# Substitutions in a nanobody directed at a bacterial protein

The target is a bacterial Regulator of ribonuclease activity B domain-containing protein.

Target sequence: MISLQSLHDLFENMRSAPQVDVSARLLWGYFFFGETSEPLELLAEELERLGYTVVRLELTDDEFSYVLHVELIEHHTPQSLFDRNSELEALAAVHEGISYDGMDVGPVS

Starting nanobody, numbered sequentially along the chain: QVQLQESGGGLVQAGGSLRLSCAASGSRFSIYQRGWYRQAPGKQRELVAVILGRFLVYADSVKGRFTISRDNAKNTVYLQMDSLRPEDTAVYYCNAETLSGSYESYWGQGTQVTVSS

Predicted structure:
């Protein structure tokens, strides 16, 4: 799991970038991996009920795994993102053969 | 571990163009930032352009002249440099920042860009 200190470092890096406003609601992406698609399909339905948007569920480019990409427009601090990562890791742990692999961030289009 | 290989530097006249490439090998799922920094003789390394998540970030000095892009299939990031000026002369370093358990920063060996007047 990504440490709180590493998330503080990430936010310091984002704060130094003039095109990034960390105080705003941003488009946060969250990624899960599995060897088969069926556990990820179940997780995707659960995440949709929790308000996430499912972006894609497909084979990875190397074709060894499936990736589930979901998104949520929200504000984060290092602490709230750490808590979100913990929550998503726990949700993934309910399902056999899948893992939570972290997040990215982008502008709200 | 991430290894970075730059290419595409060289000598060009002012007003000309170059395209830099940076191929990454190793973990691709933990990289949250990729891009380019540069260092001219006697100066500190400075950000040129980076892809941070899905944000495109440019230094003011290159905005409108340089374009960063990525090709995920090749795990490669490109810097298209147009309207080059002598002050763009520097060693250009490819950079990747990863976040999988700890925050880590990786650098290429650098490629020389020389812009003559």
């Amino acid at each position: 799991m990504i440490s709180l200190q590493s998330l503080h470092d990430l936010f310091e890096n984002m704060r130094s970038a003039p095109q990034v406003d960390v105080s705003a609601r941003l488009l946060w992406g969250y990624f899960f991996f599995g060897e088969t698609s069926e556990p990820l399909e179940l997780l995707a339905e659960e995440l949709e009920r929790l308000g996430y948007t499912v972006v894609r569920l497909e084979l990875t480019d190397d074709e060894f795994s499936y990736v589930l990409h979901v998104e949520l427009i929200e504000h984060h601090t290092p602490q709230s993102l750490f808590d979100r990562n913990s929550e998503l890791e726990a949700l993934a742990a309910v399902h056999e053969g899948i893992s939570y692999d972290g997040m990215d961030v982008g502008p709200v289009s | 571990q991430v290894q970075l290989q730059e290419s595409g530097g060289g000598l060009v006249q002012a007003g000309g163009s170059l395209r830099l490439s940076c191929a990454a090998s190793g973990s691709r799922f933990s990289i949250y930032q990729r891009g380019w920094y540069r260092q001219a003789p006697g100066k500190q390394r400075e950000l040129v352009a980076v892809i941070l998540g899905r944000f495109l970030v440019y230094a003011d000095s290159v905005k409108g002249r340089f374009t960063i892009s990525r090709d995920n299939a090749k795990n490669t990031v490109y810097l298209q440099m147009d309207s080059l000026r002598p002050e763009d002369t520097a060693v250009y370093y490819c950079n990747a920042e990863t976040l999988s358990g700890s925050y880590e920063s990786y650098w290429g060996q650098g490629t020389q860009v020389t812009v003559s007047s």

All structures, and all judgments of whether a substitution strengthens, weakens or maintains binding, are computed rather than measured.

## R54S

In CDR2, the nanobody's R54 forms salt bridges with target E71 and D104, lies against L27 and G106, and hydrogen-bonds to the backbones of L27 and V105. With serine here, computed binding goes down. Only the main-chain bond to V105 survives, probably because serine lacks the reach and charge to engage the acidic pair.

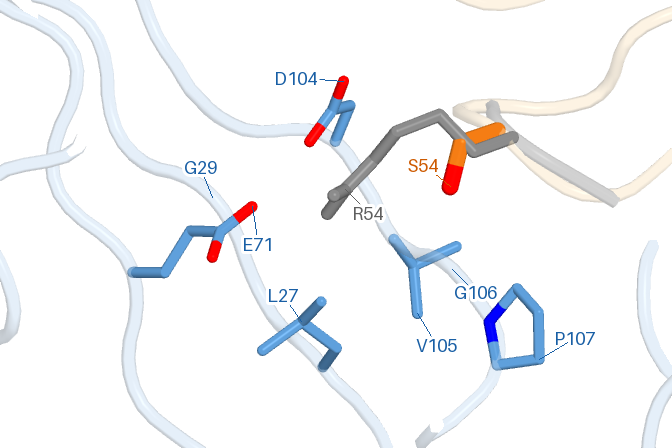
R54S, with the old side chain in gray, the new in orange, and target residues including L27, E71, D104 and V105 in blue. The close-ups each come from a single predicted structure, whose polar contacts are dashed; only those that persist from model to model count as bonds in the text.

## F55V

The neighboring binder residue, F55, rests on a hydrophobic patch of target V20, L26, V105, G106 and P107. The valine mutant scores far below the template, which is still the starting design. No reliable pose emerges, suggesting that a short, β-branched side chain cannot anchor the loop on this patch.

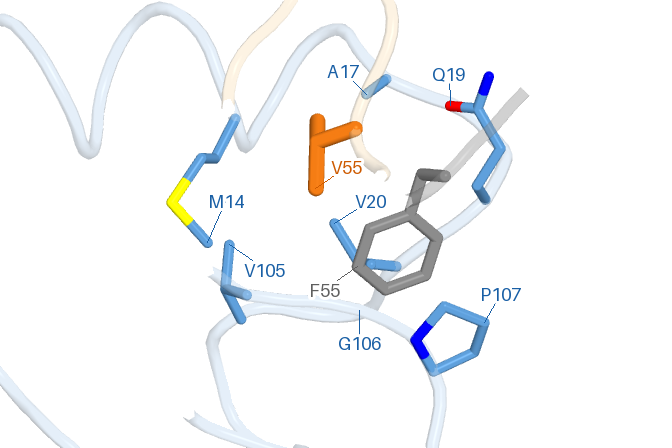
F55V, shown with target M14, V20, V105 and P107.

## Y103F

In CDR3, Y103 lies against target S6 and D9, and its backbone hydrogen-bonds to S6. Phenylalanine is predicted to diminish binding. The local contacts persist, while target N13 exchanges its bond to binder Q33 for bonds to Y32 and E97. Losing the hydroxyl may disturb this polar network.

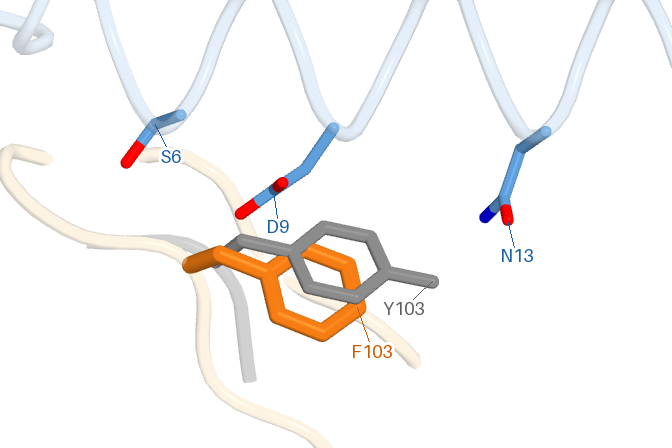
Y103F beside target S6, D9 and N13.

## R28F + R54Y

Binder R28, in CDR1, has no stable contact, whereas R54 pairs with target E71 and D104. The predicted effect of replacing both is negative. F28 finds no partner, and Y54 hydrogen-bonds to target D104 and V105 but forms no salt bridge. The lost charge at 54 is a plausible cause, as with serine, although R28F may contribute.

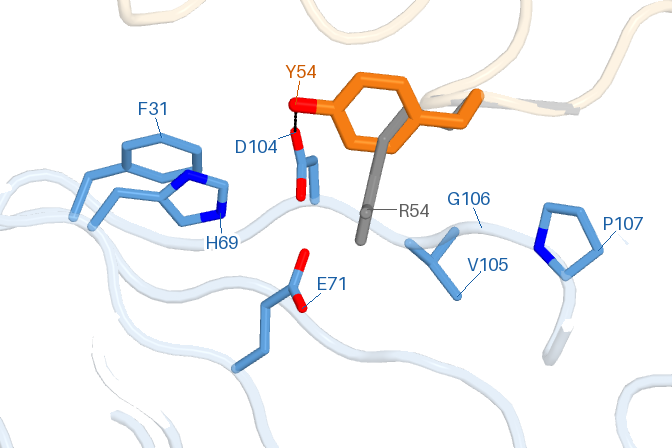
R54Y among target F31, H69, E71 and D104.

## G101S

G101 in CDR3 only grazes target M1, I2, S3 and S6. Computed binding goes up with serine, and this mutant becomes the template. S101 makes backbone hydrogen bonds to target S3 and S6. Since these use the main chain, the benefit may come from a less flexible loop more than from the hydroxyl.

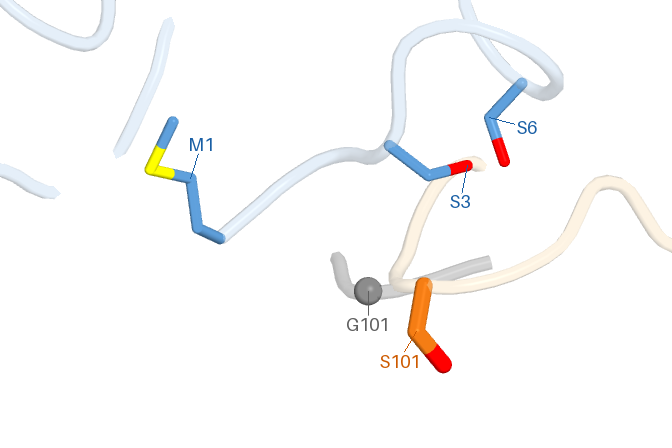
G101S near target M1, S3 and S6.

## Y103F in the G101S template

Binder Y103 now touches target D9 and retains its backbone bond to S6. The phenylalanine mutant scores below the template. Both contacts remain, but target N13 again loses binder Q33 and gains E97, while binder V57 shifts from target P18 to Q19. The hydroxyl appears to matter indirectly.

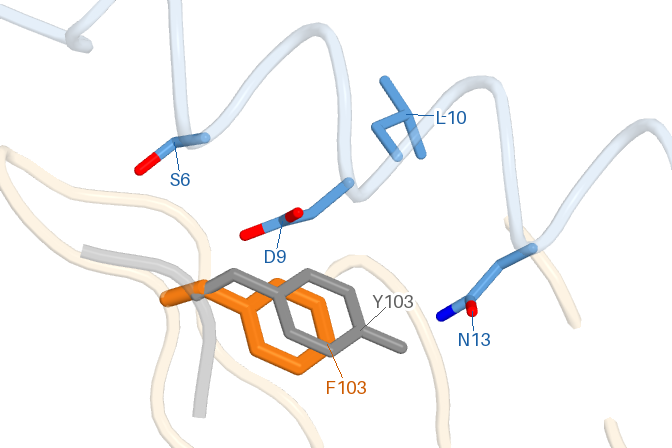
Y103F with target S6, D9, L10 and N13.

## S102F

Binder S102 meets target S6 through a backbone hydrogen bond. Phenylalanine leaves computed binding essentially unchanged and is not adopted. F102 only brushes S6, which suggests that the bond is dispensable and that the ring finds little surface to cover.

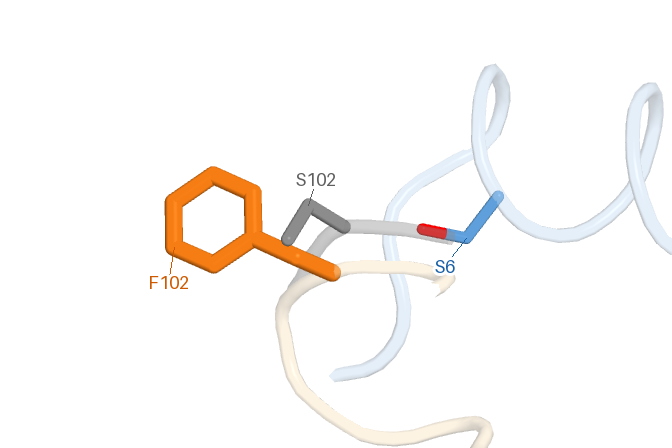
S102F next to target S6.

## L52K + S102Y

L52 in CDR2 sits against target M14, while binder S102 bonds to target S6. Together, these substitutions are predicted to diminish binding. Y102 keeps the backbone bond, but K52 leaves M14 to touch target A17 and hydrogen-bond to N13. Because position 102 has already tolerated a ring, trading a hydrophobic contact for a charge at 52 is the likelier cause.

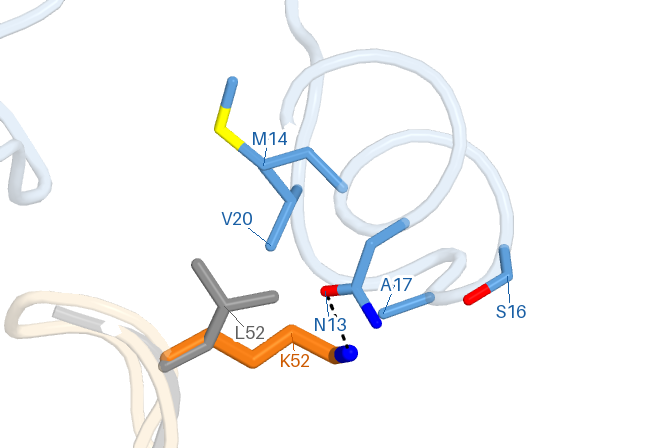
L52K with target N13, M14 and A17.

## R54M + F55I

Binder R54 and F55 engage the target's acidic pair and adjoining hydrophobic patch, respectively. When they become methionine and isoleucine, computed binding goes down sharply. The nanobody cannot be placed with confidence. Lost charge at 54 and β-branching at 55 would both fit the earlier mutants, but their shares cannot be separated.

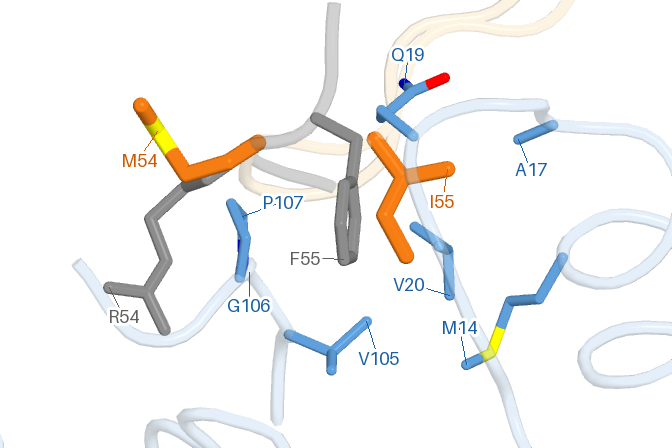
R54M + F55I, shown with target M14, V20, V105 and P107.

## R28T + F29R

Neither R28 nor F29 in CDR1 touches the target consistently. The double mutant scores above the template, and both substitutions are carried forward. T28 stays unengaged, while R29 lies against target F33 and forms a salt bridge with D101. These contacts may help, but so may removing either original side chain.

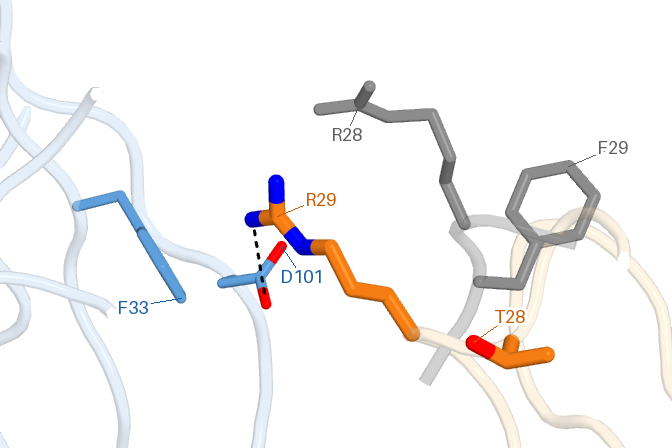
R28T + F29R near target F33 and D101, with the old binder superimposed on the new pose.

## L56V + S100G

Binder L56 skims target Q19, and S100 has only marginal contact with the target's N-terminus. The predicted effect is neutral, so the template stands. V56 remains peripheral, while G100 gains backbone hydrogen bonds to target S3 and S6. Glycine's flexibility may offset their value.

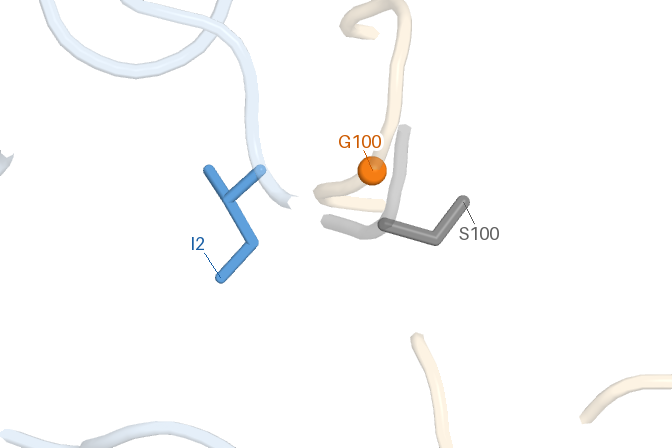
S100G beside target I2.

## Y103F in the R28T + F29R template

Here binder Y103 covers target S6, D9 and L10, with a backbone bond to S6. The predicted effect of phenylalanine is negative. F103 keeps that bond but packs only against D9, and binder V57 loses target P18. The consistent preference across templates suggests that the hydroxyl helps seat the ring along this helix.

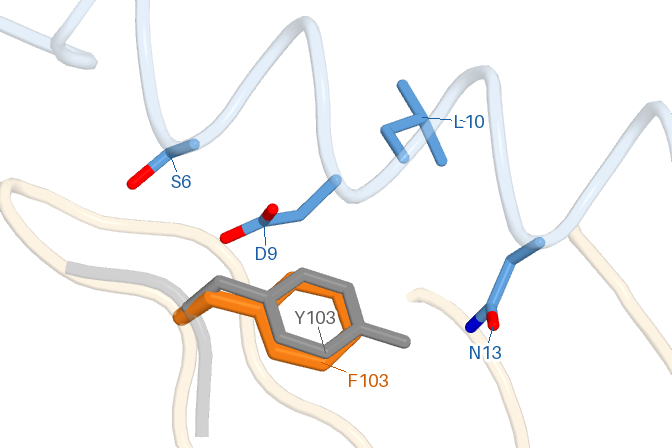
Y103F alongside target S6, D9, L10 and N13.

## Y32I

Y32 in CDR1 touches target L10 and hydrogen-bonds to N13. Isoleucine is predicted to boost binding and enters the template. I32 contacts target L10 and D104, binder L99 reaches target L7, and binder Y103 trades its backbone bond with S6 for a hydrogen bond to N13. Removing the bulky ring may let CDR3 settle more closely against the helix.

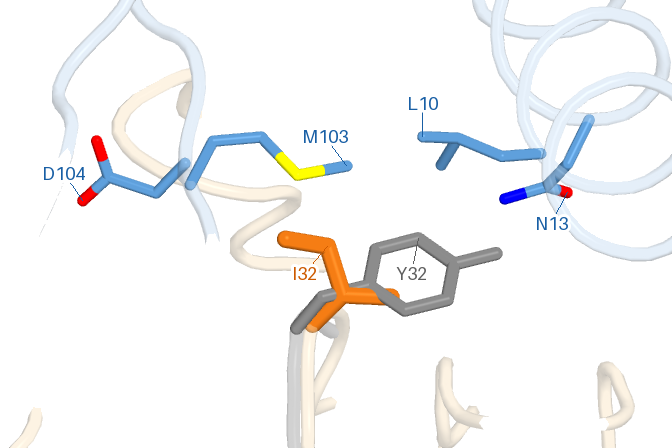
Y32I among target L10, N13, M103 and D104.

## R29S

Binder R29 contacts target F33 and pairs with D101. The serine mutant scores level with the template, which keeps arginine. S29 loses both interactions, so the salt bridge appears to be worth little here. The earlier gain may instead reflect the removal of F29 or the change at 28.

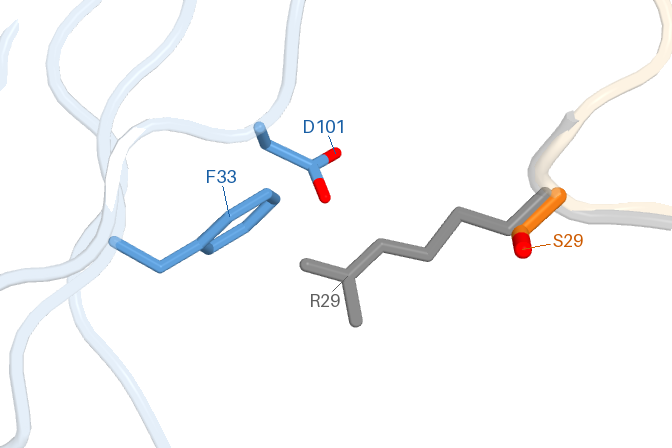
R29S with target F33 and D101.

## F55L + V57A

Binder F55 covers the hydrophobic patch, and V57 lies against target A17 and P18. Computed binding holds steady, and neither substitution is kept. L55 reaches all of the patch except L26, while A57 and binder L47 touch target P18. Binder S101 and S102 gain backbone bonds to target S6, and R29 disengages. Leucine, branching farther from the backbone than valine or isoleucine, may fit the patch adequately, though the other shifts could be compensating.

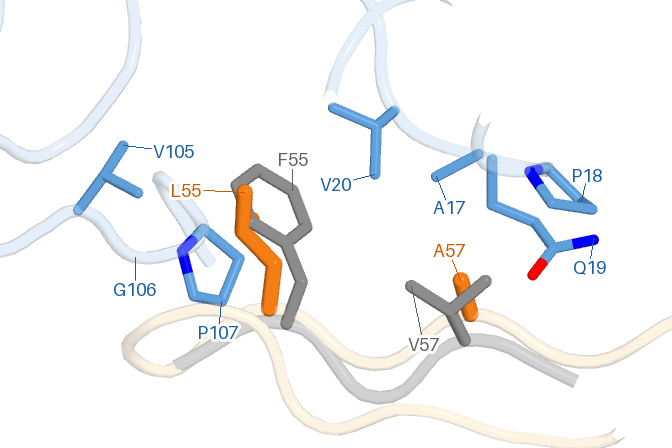
F55L + V57A with target A17, P18, V20, V105 and P107.

## Y58L + S101P

Binder Y58 and S101 make backbone hydrogen bonds to target Q19 and S3, respectively. This pair is predicted to preserve binding, and the template is unchanged. L58 keeps its bond, as a main-chain contact allows, whereas P101 only grazes S3 and S6. Binder L99 loses packing against target S6 and L7, but both it and Y103 gain backbone bonds to S6. Tolerance of proline fits the idea that position 101 benefits from restraint.

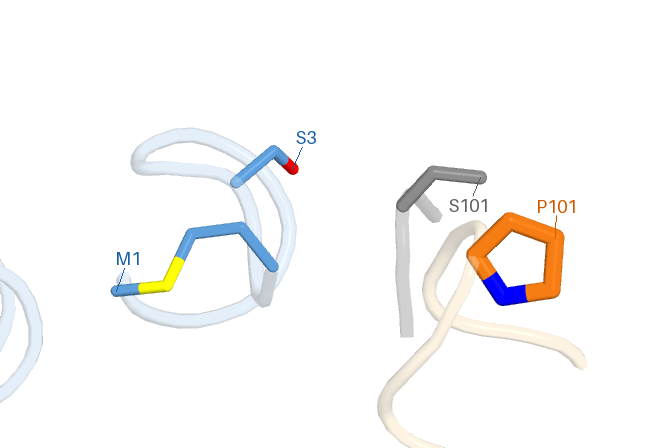
S101P near target M1 and S3.

## I32V

Binder I32 rests against target L10 and D104. Shortening it to valine makes no appreciable difference to computed binding, and isoleucine stays. V32 scarcely reaches L10, suggesting that Y32I owes more to losing the ring than to isoleucine's own contacts.

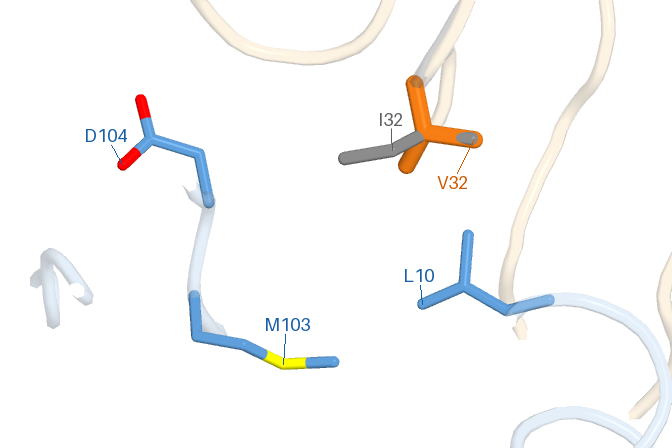
I32V with target L10, M103 and D104.

## F55W + S101R

Binder F55 occupies the hydrophobic patch, while S101 bonds to target S3. With tryptophan and arginine, computed binding goes down. W55 keeps the whole patch and adds target M14, and binder R101 and Y103 form backbone bonds to target S6 as S100 loses its own. These contacts do not explain the decline, and neither substitution can be singled out.

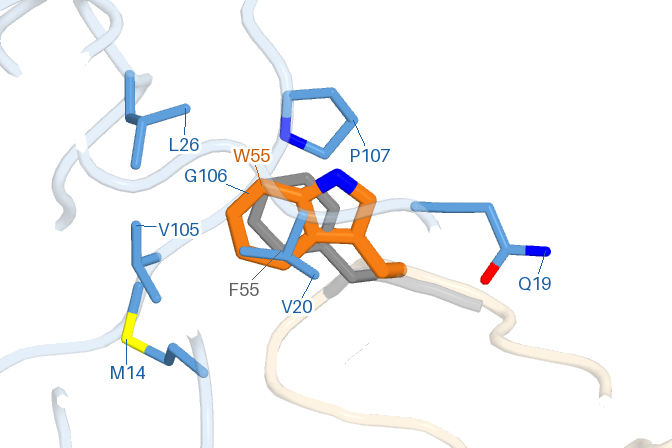
F55W among target M14, V20, L26, V105 and P107.

## L56M

Binder L56 makes only glancing contact with target Q19. The methionine mutant scores on a par with the template and is not retained. M56 is equally peripheral, so this side chain probably contributes little.

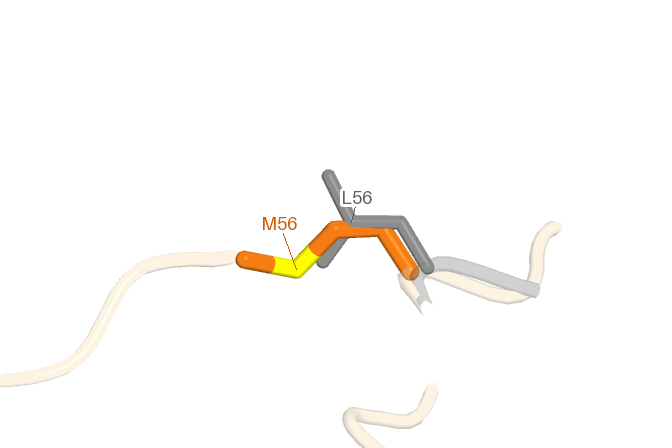
L56M, with no target residue near enough to be drawn.

## The design carrying R28T + F29R + Y32I + G101S

The best design overall scores far above the starting nanobody in computed binding, and its interface is predicted with confidence.

Final sequence: QVQLQESGGGLVQAGGSLRLSCAASGSTRSIIQRGWYRQAPGKQRELVAVILGRFLVYADSVKGRFTISRDNAKNTVYLQMDSLRPEDTAVYYCNAETLSSSYESYWGQGTQVTVSS

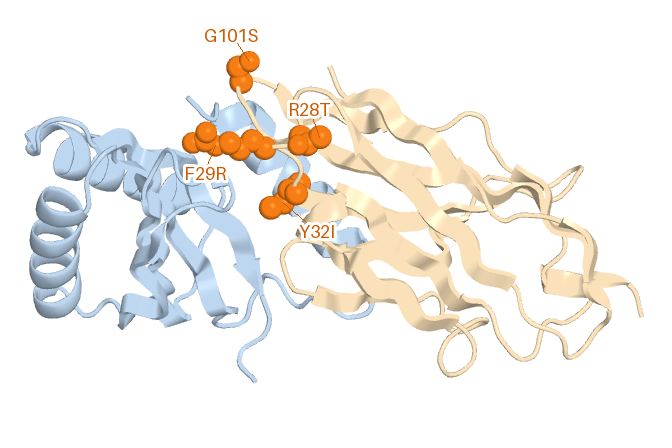
The final complex, with the target in pale blue, the binder in pale orange and the substituted side chains as orange spheres.

The predictions favor an interface anchored by binder positions 54 and 55. Arginine suits 54, where it reaches target E71 and D104. Position 55 calls for a hydrophobic side chain that extends onto the patch around target V20 and V105: phenylalanine, or leucine at least in combination with V57A. Nearby, a nonpolar residue such as L52 appears to suit target M14.

Along the target's N-terminal helix, the favored design places binder L99 against L7 and L10, with Q33 and Y103 bonding to N13. The predictions prefer tyrosine at 103, a compact aliphatic residue at 32 and, probably, a residue less flexible than glycine at 101. Binder positions 56, 57, 58, 100 and 102 tolerate change, and the salt bridge from 29 seems optional.

The clearest things to avoid are valine at 55, serine at 54 and loss of the hydroxyl at 103. With less certainty, because they appear only in double mutants, the predictions also disfavor methionine or tyrosine at 54, isoleucine at 55, lysine at 52 and the combination F55W + S101R.